The target is an EVE domain-containing protein from the Terrabacteria group, possibly one domain of a longer chain. The binder, an antibody Fv, meets it at a site made mostly of loops, with a short strand and several acidic side chains.

Target sequence: MAYWLMKTEPNEYSYDNLVNEGITVWDGISNALALKYLRTMKIGDTALIYHTGKERKIVGTAEIVSLPYPNPTLDDPKLLVIQVKVGNRICNPIHLKQIKQDEYFAGFDLVKLPRLSIVPVSVPYWQRLQEMANG

Starting antibody: VH: DVQLVESGGGLVQPGGSLRLSCTVSGISLDNRANTWVRQAPGKGLEYIGYIYTEDSTYYADSVKGRFTISKDTSKNTVYLQMNSLRAEDTAVYYCAREAPGRLQLGLWGQGTLVTVSS VL: DIQMTQSPSTLSASVGDRVTITCQSSQNNDLLFLLSWYQQKPGKAPKLLIYWASRLESGVPSRFSGSGSGTEFTLTISSLQPDDFATYYCAGQLSGSLLTFGQGTKLEIK

Here is the predicted structure of the unmutated complex.
Amino acid sequence: MAYWLMKTEPNEYSYDNLVNEGITVWDGISNALALKYLRTMKIGDTALIYHTGKERKIVGTAEIVSLPYPNPTLDDPKLLVIQVKVGNRICNPIHLKQIKQDEYFAGFDLVKLPRLSIVPVSVPYWQRLQEMANG
Amino acid sequence: DVQLVESGGGLVQPGGSLRLSCTVSGISLDNRANTWVRQAPGKGLEYIGYIYTEDSTYYADSVKGRFTISKDTSKNTVYLQMNSLRAEDTAVYYCAREAPGRLQLGLWGQGTLVTVSS
Amino acid sequence: DIQMTQSPSTLSASVGDRVTITCQSSQNNDLLFLLSWYQQKPGKAPKLLIYWASRLESGVPSRFSGSGSGTEFTLTISSLQPDDFATYYCAGQLSGSLLTFGQGTKLEIK
């Protein structure tokens, strides 16, 4: 099982939208490194959902429920999408400011690569994020 | 809230050119397809094409070679450059955008009228 | 390219009626989420009504429903209301090809 962080603009698609819909297609990925990570995802992997813009916080989880496949609305087979199912809302969202202030995360790509929309989350980072969410 | 606003429509003679703009607000322009759809008076909807990235565009045969879709992310604006205009290009031109996770045109502007007439 | 054929072209019905609009594709559409329905009122932009053949877009009344698979799809309004006077379009595409609209169905309220 692998862990991921996936970014979304909440004005366009929020975690509340995912809660209401239950399952969605995660689209809008064009960055080559993000697509490289997407290709390695497996069914059952866990994603942290991160709200960008003014919020800049981790708000909940989702489960990867498909293998990646070409976006059927585009004439470019390298542009992939994947299906995700709603997981659990994080009652105490984890703000980017908290992560940046914690030296533990100095090597974390959320901090180092702010434009990357799909970020691998190592098991140690996952465990620390879970501790922060639980208080 | 997300809003799409078209501008630049008007009256133009056959053989002329016109550039339409679609300004997007409330979100970043990148990472999703932006499309143009037109509707001739009293007729149905016709998909013209999309731009996803500057290198990922698609055009209907009826406009290929005459129309070009581009975008300027610094202005959060999508353009439709129309050249060699014909009377049959007379239509309301809508910009539209795929809604997240829908893979369908969930966001539409109100349209701008282009009339091609002598 | 896929062709989308709607029937009927015009439909007259009374408030409270159940109405059905049919959309037929020229080829088998293996991906249901490429099939959608749009509502357009006079002088307005189209509005996405149903996506993935059967899922209701946010804010669309529950009297609207979509169904179908393969080459035949339907839009149903279970109890027609005055606000439902509009033209309805299906739209579909094969993976990687052009989105194609049906020719439209004008729903007129008697």
């Amino acid at each position: 099982m692998a862990y991921w962080l996936m970014k979304t603009e909440p004005n366009e698609y929020s975690y509340d939208n995912l809660v209401n819909e239950g399952i969605t297609v995660w689209d809008g990925i064009s960055n080559a490194l993000a697509l490289k990570y997407l290709r390695t995802m497996k069914i059952g992997d866990t994603a942290l959902i991160y709200h960008t813009g003014k919020e800049r916080k981790i708000v909940g989880t989702a489960e990867i429920v498909s293998l990646p496949y070409p976006n059927p609305t585009l004439d470019d087979p390298k542009l992939l999408v994947i299906q995700v199912k709603v997981g659990n809302r994080i009652c105490n969202p984890i703000h980017l400011k908290q992560i940046k202030q914690d030296e533990y995360f100095a090597g974390f790509d959320l901090v180092k690569l702010p434009r990357l929309s799909i970020v691998p989350v190592s098991v140690p980072y996952w465990q620390r994020l879970q501790e922060m969410a639980n208080g | 809230d997300v809003q799409l606003v078209e501008s630049g429509g008007g009256l133009v003679q056959p053989g002329g050119s016109l550039r339409l703009s679609c300004t997007v607000s409330g979100i970043s322009l990148d990472n999703r397809a932006n499309t143009w759809v037109r509707q001739a008076p009293g007729k149905g909807l016709e998909y013209i094409g999309y731009i996803y990235t500057e290198d990922s565009t698609y055009y209907a045969d009826s406009v290929k070679g005459r129309f070009t879709i581009s975008k300027d992310t610094s202005k959060n604006t999508v353009y439709l450059q129309m050249n060699s205009l014909r009377a049959e290009d007379t239509a309301v031109y809508y910009c539209a955008r795929e809604a997240p996770g829908r893979l369908q045109l969930g966001l539409w502007g109100q349209g701008t009228l282009v009339t091609v007439s002598s | 390219d896929i062709q989308m054929t709607q029937s009927p072209s015009t439909l007259s019905a009374s408030v409270g009626d159940r109405v059905t609009i049919t959309c037929q594709s020229s080829q088998n559409n293996d991906l249901l989420f490429l099939l959608s329905w749009y509502q357009q009122k006079p002088g307005k932009a189209p509005k996405l009504l149903i996506y993935w053949a059967s899922r209701l877009e946010s804010g669309v009344p529950s009297r609207f429903s979509g169904s179908g698979s393969g080459t035949e799809f339907t839009l149903t309004i279970s109890s027609l209301q005055p606000d439902d006077f509009a033209t309805y379009y299906c739209a579909g595409q094969l993976s990687g090809s052009l989105l194609t609209f049906g020719q439209g169905t004008k729903l007129e309220i008697k």

Antibody residues are marked HC (heavy chain) or LC (light chain) and numbered sequentially along each chain, not by an antibody numbering scheme. Unmarked residues belong to the target. All structures and outcomes here are computed, and none has been checked by experiment. Each round mutates the best design so far, the incumbent, and is compared with it.

## Round 1: LC Leu94Thr

LC Leu94, in CDR-L3, only grazes the target's Pro72. If you make LC Leu94Thr, predicted binding stays put. Threonine is just as distant, suggesting that this side chain contributes little. The starting design remains the incumbent.

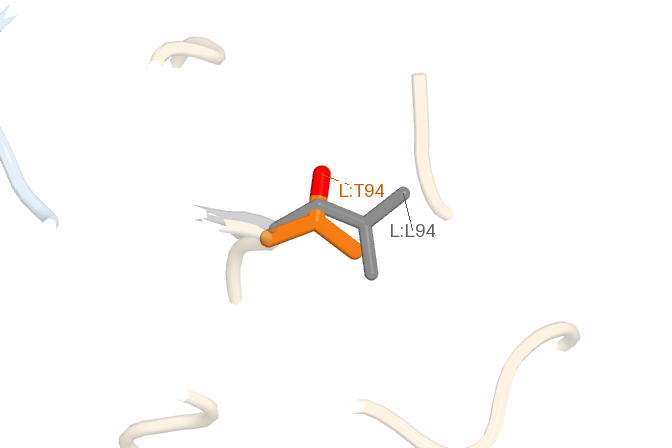
LC Leu94Thr, with the old side chain gray and the new one orange; target residues, blue in these close-ups, are too distant to appear here. Each close-up shows one of several predicted models, with close polar atoms joined by dashes; the text goes by what most predictions agree on, which may be fewer bonds.

## Round 2: HC Tyr58Lys

HC Tyr58, in CDR-H2, rests against Asp75. Versus the incumbent, the HC Tyr58Lys variant is predicted to be the far stronger binder. Lysine keeps that contact and adds a salt bridge to Asp75. The likely reason is that its long chain can lie where the ring did while offering the carboxylate an opposite charge. This variant becomes the incumbent.

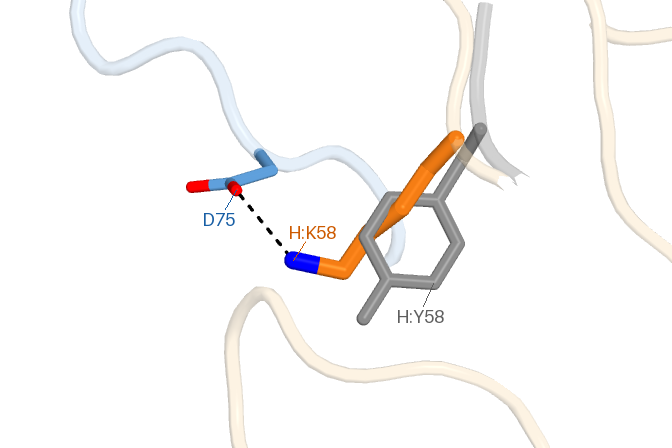
HC Tyr58Lys beside the target's Asp75.

## Round 3: HC Pro100Lys

HC Pro100, in CDR-H3, packs against Glu12 and Tyr13. HC Pro100Lys leaves the antibody an equally good binder in the prediction. Lysine keeps both contacts, reaches Trp26, and gives Asp27 a salt bridge and a backbone hydrogen bond. Nearby, HC Asn31 engages Gly28 and Ser30. The cost of stripping water from a charge beside aromatic rings may cancel these gains. Proline stays.

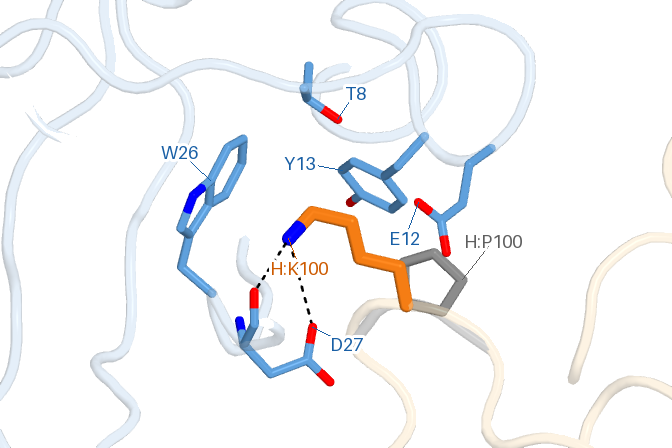
HC Pro100Lys with the target's Glu12, Tyr13, Trp26 and Asp27.

## Round 4: HC Tyr52Phe and HC Pro100Phe

HC Tyr52, in CDR-H2, lies against Ser30, Leu74 and Leu79 and hydrogen-bonds to the Ile29 backbone. HC Pro100 contacts Glu12 and Tyr13. The short version for this pair: better predicted binding.

HC Phe52 gives up the hydrogen bond but keeps the packing, while HC Phe100 extends its position's reach to Trp26. Nonpolar rings plausibly suit both the leucines and the aromatic patch, though the credit cannot be divided. Both mutations carry forward.

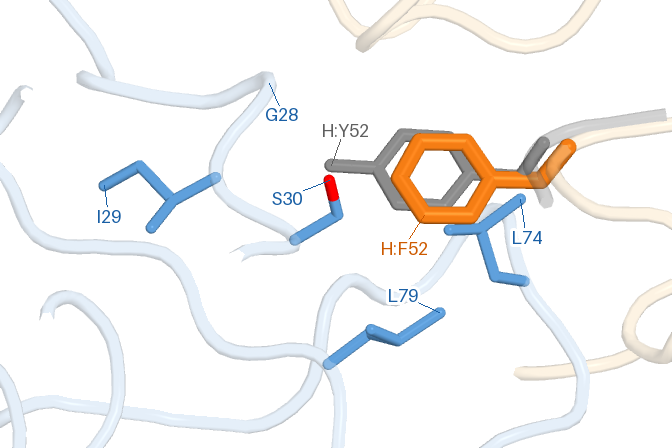
HC Tyr52Phe with the target's Ile29, Ser30, Leu74 and Leu79.

## Round 5: HC Arg102Gln

HC Arg102, in CDR-H3, forms a salt bridge with Glu21. If you make HC Arg102Gln, modelled binding goes down. Shorter and uncharged, glutamine finds no lasting contact with the target, so the missing ion pair is the likely cause. Arginine stays.

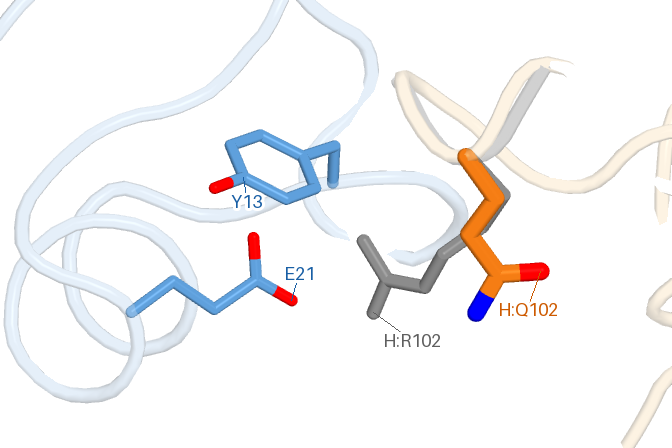
HC Arg102Gln with the target's Tyr13 and Glu21.

## Round 6: HC Ser56Asn

HC Ser56, in CDR-H2, brushes Asp76 and Leu79. Versus the incumbent, the HC Ser56Asn variant is expected to bind equally well. Asparagine also only skims those residues, apparently adding little by itself. The incumbent stands.

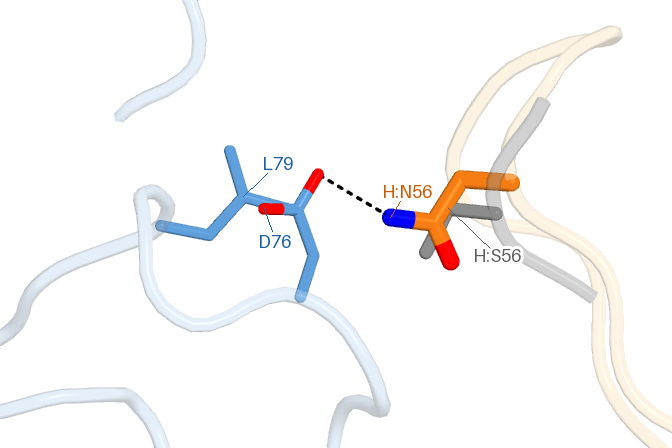
HC Ser56Asn near the target's Asp76 and Leu79.

## Round 7: LC Gln93Ser and LC Gly96Lys

In CDR-L3, LC Gln93 leans on Thr73, and LC Gly96 shares a backbone-to-backbone hydrogen bond with Pro72. These mutations leave predicted binding about where it was.

Serine loses Thr73, and neighboring LC Ser95 slips off Pro72. Lysine preserves the backbone bond and touches Asp75, though without a salt bridge. The losses and the gain may offset each other, and neither mutation is kept.

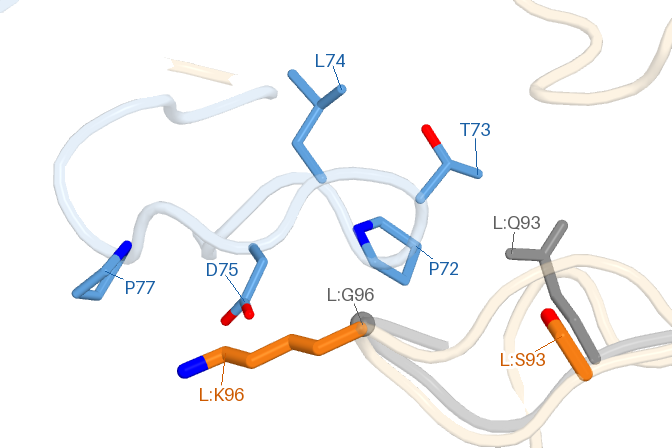
LC Gln93Ser and LC Gly96Lys with the target's Pro72, Thr73, Leu74 and Asp75.

## Round 8: HC Ser28Tyr and HC Phe100Tyr

In the incumbent, HC Ser28 of CDR-H1 makes only glancing contact with Glu9, while HC Phe100 sits against Glu12, Tyr13 and Trp26. The short version for these tyrosines: much worse predicted binding.

HC Tyr28 gains nothing at Glu9. HC Tyr100 retains its packing and hydrogen-bonds to Trp26, but adjacent HC Gly101 loses its backbone hydrogen bond to Asp27. Accommodating the hydroxyl may shift CDR-H3, although the bulk added to CDR-H1 could also be responsible. Both are dropped.

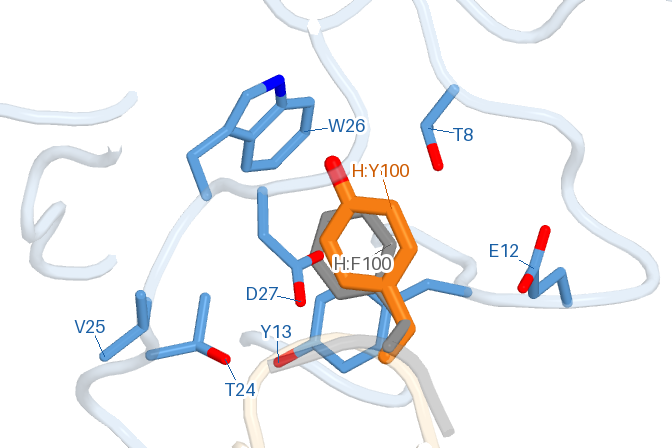
HC Phe100Tyr with the target's Glu12, Tyr13, Trp26 and Asp27.

## Round 9: HC Tyr50Met and HC Gly101Glu

HC Tyr50, in CDR-H2, packs against Leu74 and hydrogen-bonds to the Asp75 backbone. HC Gly101, in CDR-H3, bonds to Asp27 through its own backbone. If you make both mutations, predicted binding falls sharply.

The complex cannot be modelled reliably, so any explanation rests on chemistry. Methionine lacks the tyrosine hydroxyl, and glutamate would put bulk and negative charge near Asp27. Either could be costly. The incumbent is unchanged.

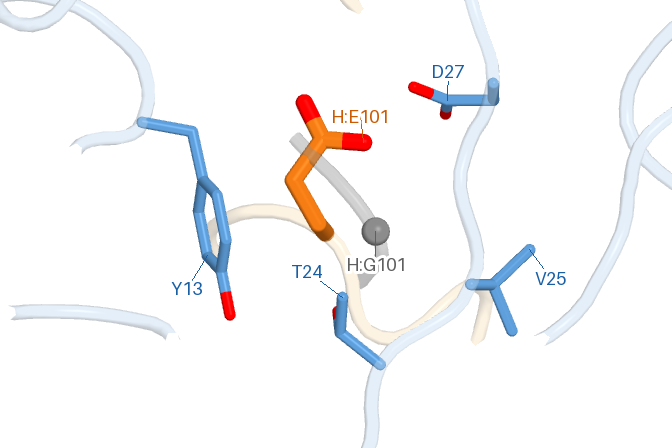
HC Gly101Glu with the target's Tyr13, Thr24, Val25 and Asp27.

## Round 10: HC Arg32Asn, HC Ser56Asn and LC Phe33Ile

HC Arg32, in CDR-H1, lies against Glu12 and Asp27 and forms salt bridges with both. HC Ser56 skims Asp76 and Leu79, and LC Phe33, in CDR-L1, now just grazes Gln83. Versus the incumbent, this variant is predicted to be an equally good binder.

HC Asn32 replaces the salt bridges with a hydrogen bond to Glu12. HC Asn56 now hydrogen-bonds to Asp76 and rests on Leu79, while LC Ile33 is marginal near Tyr69 and Pro72. Either the arginine is worth less than it looks or the other changes compensate. None is adopted.

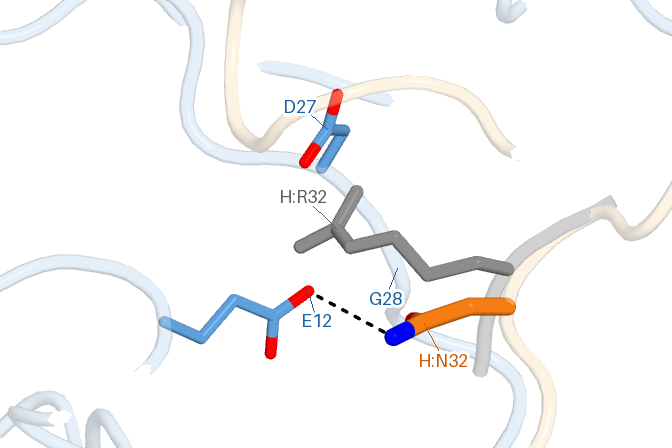
HC Arg32Asn with the target's Glu12, Asp27 and Gly28.

## Round 11: HC Arg32Gln, HC Ser56Asn and HC Glu98Tyr

HC Arg32 bridges Glu12 and Asp27, and HC Ser56 lightly touches Asp76 and Leu79. HC Glu98, in CDR-H3, packs against and hydrogen-bonds to Thr73, with its negative charge close to Asp27. Together, these mutations leave the antibody a stronger binder in the prediction.

HC Gln32 hydrogen-bonds to Asp27, HC Asn56 rests on Leu79, and HC Tyr98 keeps the packing on Thr73 without the hydrogen bond. Elsewhere, HC Asn31 bonds to Glu9, HC Phe52 reaches Ile29, and LC Gln93 bonds to the Pro72 backbone.

Relief of the repulsion with Asp27 is a plausible reason, especially as HC Ser56Asn alone is neutral. The tyrosine is not tested separately, however, so the credit belongs to the set. All three enter the incumbent.

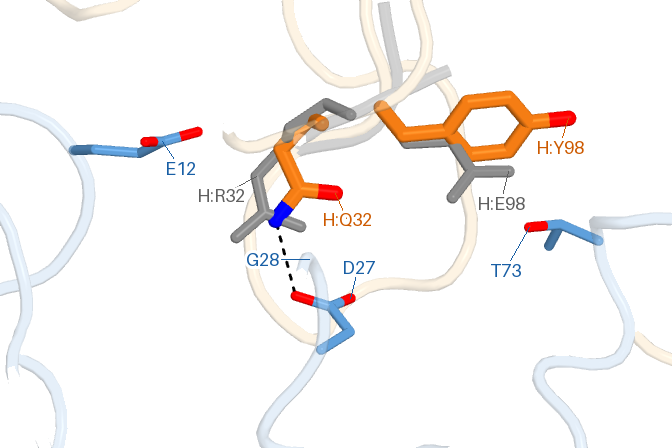
HC Arg32Gln and HC Glu98Tyr with the target's Glu12, Asp27, Gly28 and Thr73.

## Round 12: HC Arg102Ile, HC Leu103Val and LC Arg55Tyr

In CDR-H3, HC Arg102 pairs with Glu21, and HC Leu103 covers Pro72 and Thr73. LC Arg55, in CDR-L2, hydrogen-bonds to the Ile23 backbone. The short version for this trio: far weaker predicted binding.

Isoleucine hardly reaches Glu21, valine trades Pro72 for Val25, and tyrosine makes no stable contact. HC Gly101 gains bonds to Thr24 and Val25 and HC Asn31 meets Gly28, but CDR-H1 loses hydrogen bonds to Glu9 and Glu12. Losing the Glu21 salt bridge probably contributes, as in round 5, and the other losses may compound it. All three are discarded.

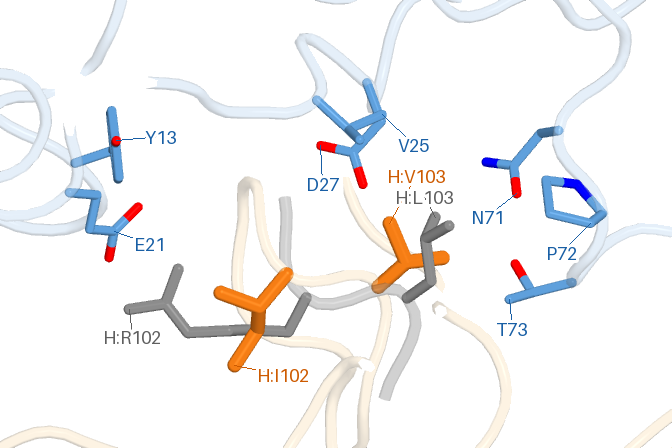
HC Arg102Ile and HC Leu103Val with the target's Glu21, Val25, Pro72 and Thr73.

## Round 13: HC Asp30Tyr and LC Leu94Val

HC Asp30, in CDR-H1, has no persistent target contact, and LC Leu94 grazes Pro72. If you make both mutations, computed binding holds roughly steady.

Neither new side chain engages further, suggesting that both positions are peripheral. CDR-H1 loses contacts with Asn11 and Glu9 while HC Phe100 picks up Glu12, with no evident net effect. The incumbent stays.

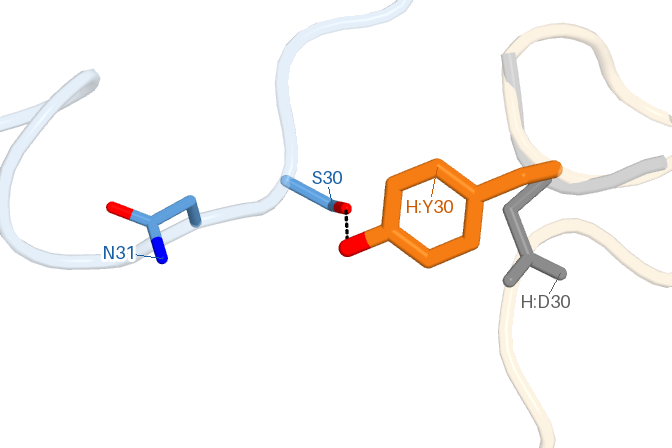
HC Asp30Tyr near the target's Ser30 and Asn31.

## Round 14: HC Gly26Val

HC Gly26, in CDR-H1, hydrogen-bonds to Asn11 through its backbone. Versus the incumbent, the HC Gly26Val variant is expected to bind about as well. Valine packs against Asn11 instead, and HC Ser28 loses a hydrogen bond to Glu9. The new packing may make up for the lost bonds. Glycine is retained.

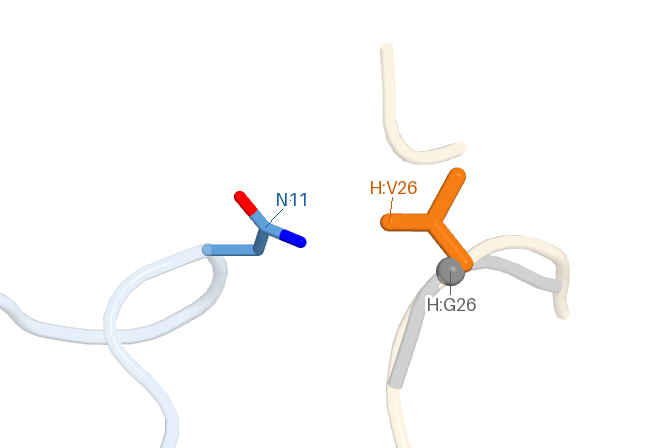
HC Gly26Val beside the target's Asn11.

## Round 15: HC Arg97Trp and LC Ser95Thr

HC Arg97, in CDR-H3, forms a salt bridge with Glu12, and LC Ser95, in CDR-L3, sits against Pro72. These mutations leave the antibody a weaker binder in the prediction.

Tryptophan scarcely touches Glu12, whereas threonine keeps Pro72. HC Gln32 and HC Phe100 gain contacts with Glu12, but the hydrogen bonds from HC Ser28 to Glu9 and from LC Gln93 to Pro72 disappear. The lost salt bridge is the leading suspect, though it is not isolated. Neither mutation is kept.

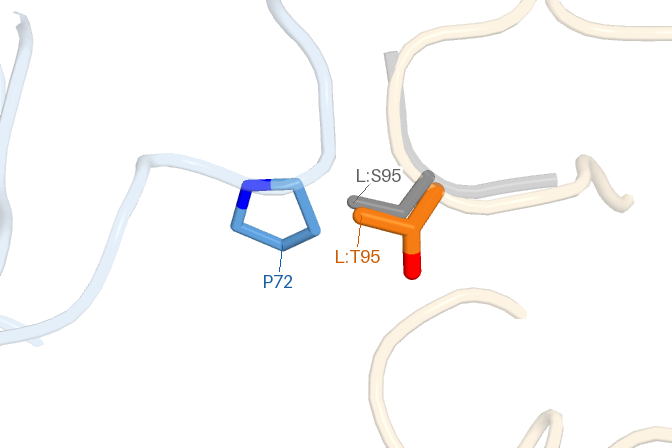
LC Ser95Thr beside the target's Pro72.

## What the target wants

The best design overall comes from round 11 and carries HC Arg32Gln, Tyr52Phe, Ser56Asn, Tyr58Lys, Glu98Tyr and Pro100Phe. It is predicted to bind far better than the start, with a confidently modelled interface.

Final antibody: VH: DVQLVESGGGLVQPGGSLRLSCTVSGISLDNQANTWVRQAPGKGLEYIGYIFTEDNTKYADSVKGRFTISKDTSKNTVYLQMNSLRAEDTAVYYCARYAFGRLQLGLWGQGTLVTVSS VL: DIQMTQSPSTLSASVGDRVTITCQSSQNNDLLFLLSWYQQKPGKAPKLLIYWASRLESGVPSRFSGSGSGTEFTLTISSLQPDDFATYYCAGQLSGSLLTFGQGTKLEIK

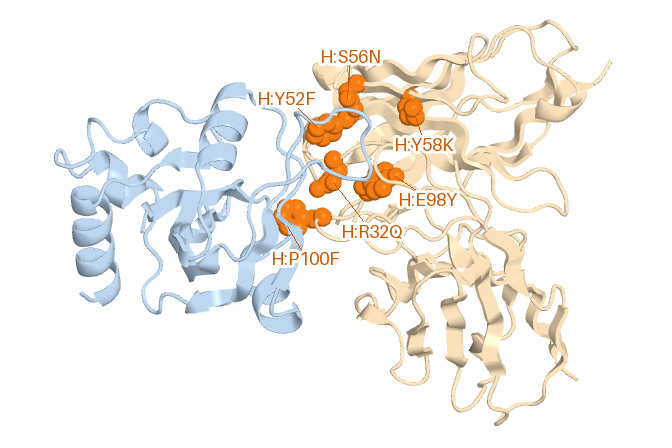
The final complex, with the target pale blue, the antibody pale orange and the side chains that differ from the start as orange spheres.

The predictions favor well-placed positive charges: HC Lys58 at Asp75 and HC Arg102 at Glu21, each supported by a single mutation, and probably HC Arg97 at Glu12. Not every possible salt bridge helps, since HC Lys100 brings no gain and the best design uses neutral HC Gln32 at Asp27.

On evidence from combined mutations, they also favor uncharged rings: HC Phe52 against Leu74 and Leu79, HC Phe100 against Tyr13 and Trp26, and HC Tyr98 against Thr73. HC Tyr50, Gly101 and Leu103 and LC Arg55 are best preserved, as each is replaced only in a set that fares much worse. HC positions 26 and 30 and LC position 94 appear tolerant but offer no gain.

The predictions argue against stripping the basic partners from Glu21 and Glu12, placing an acid near Asp27, or combining tyrosines at HC positions 28 and 100.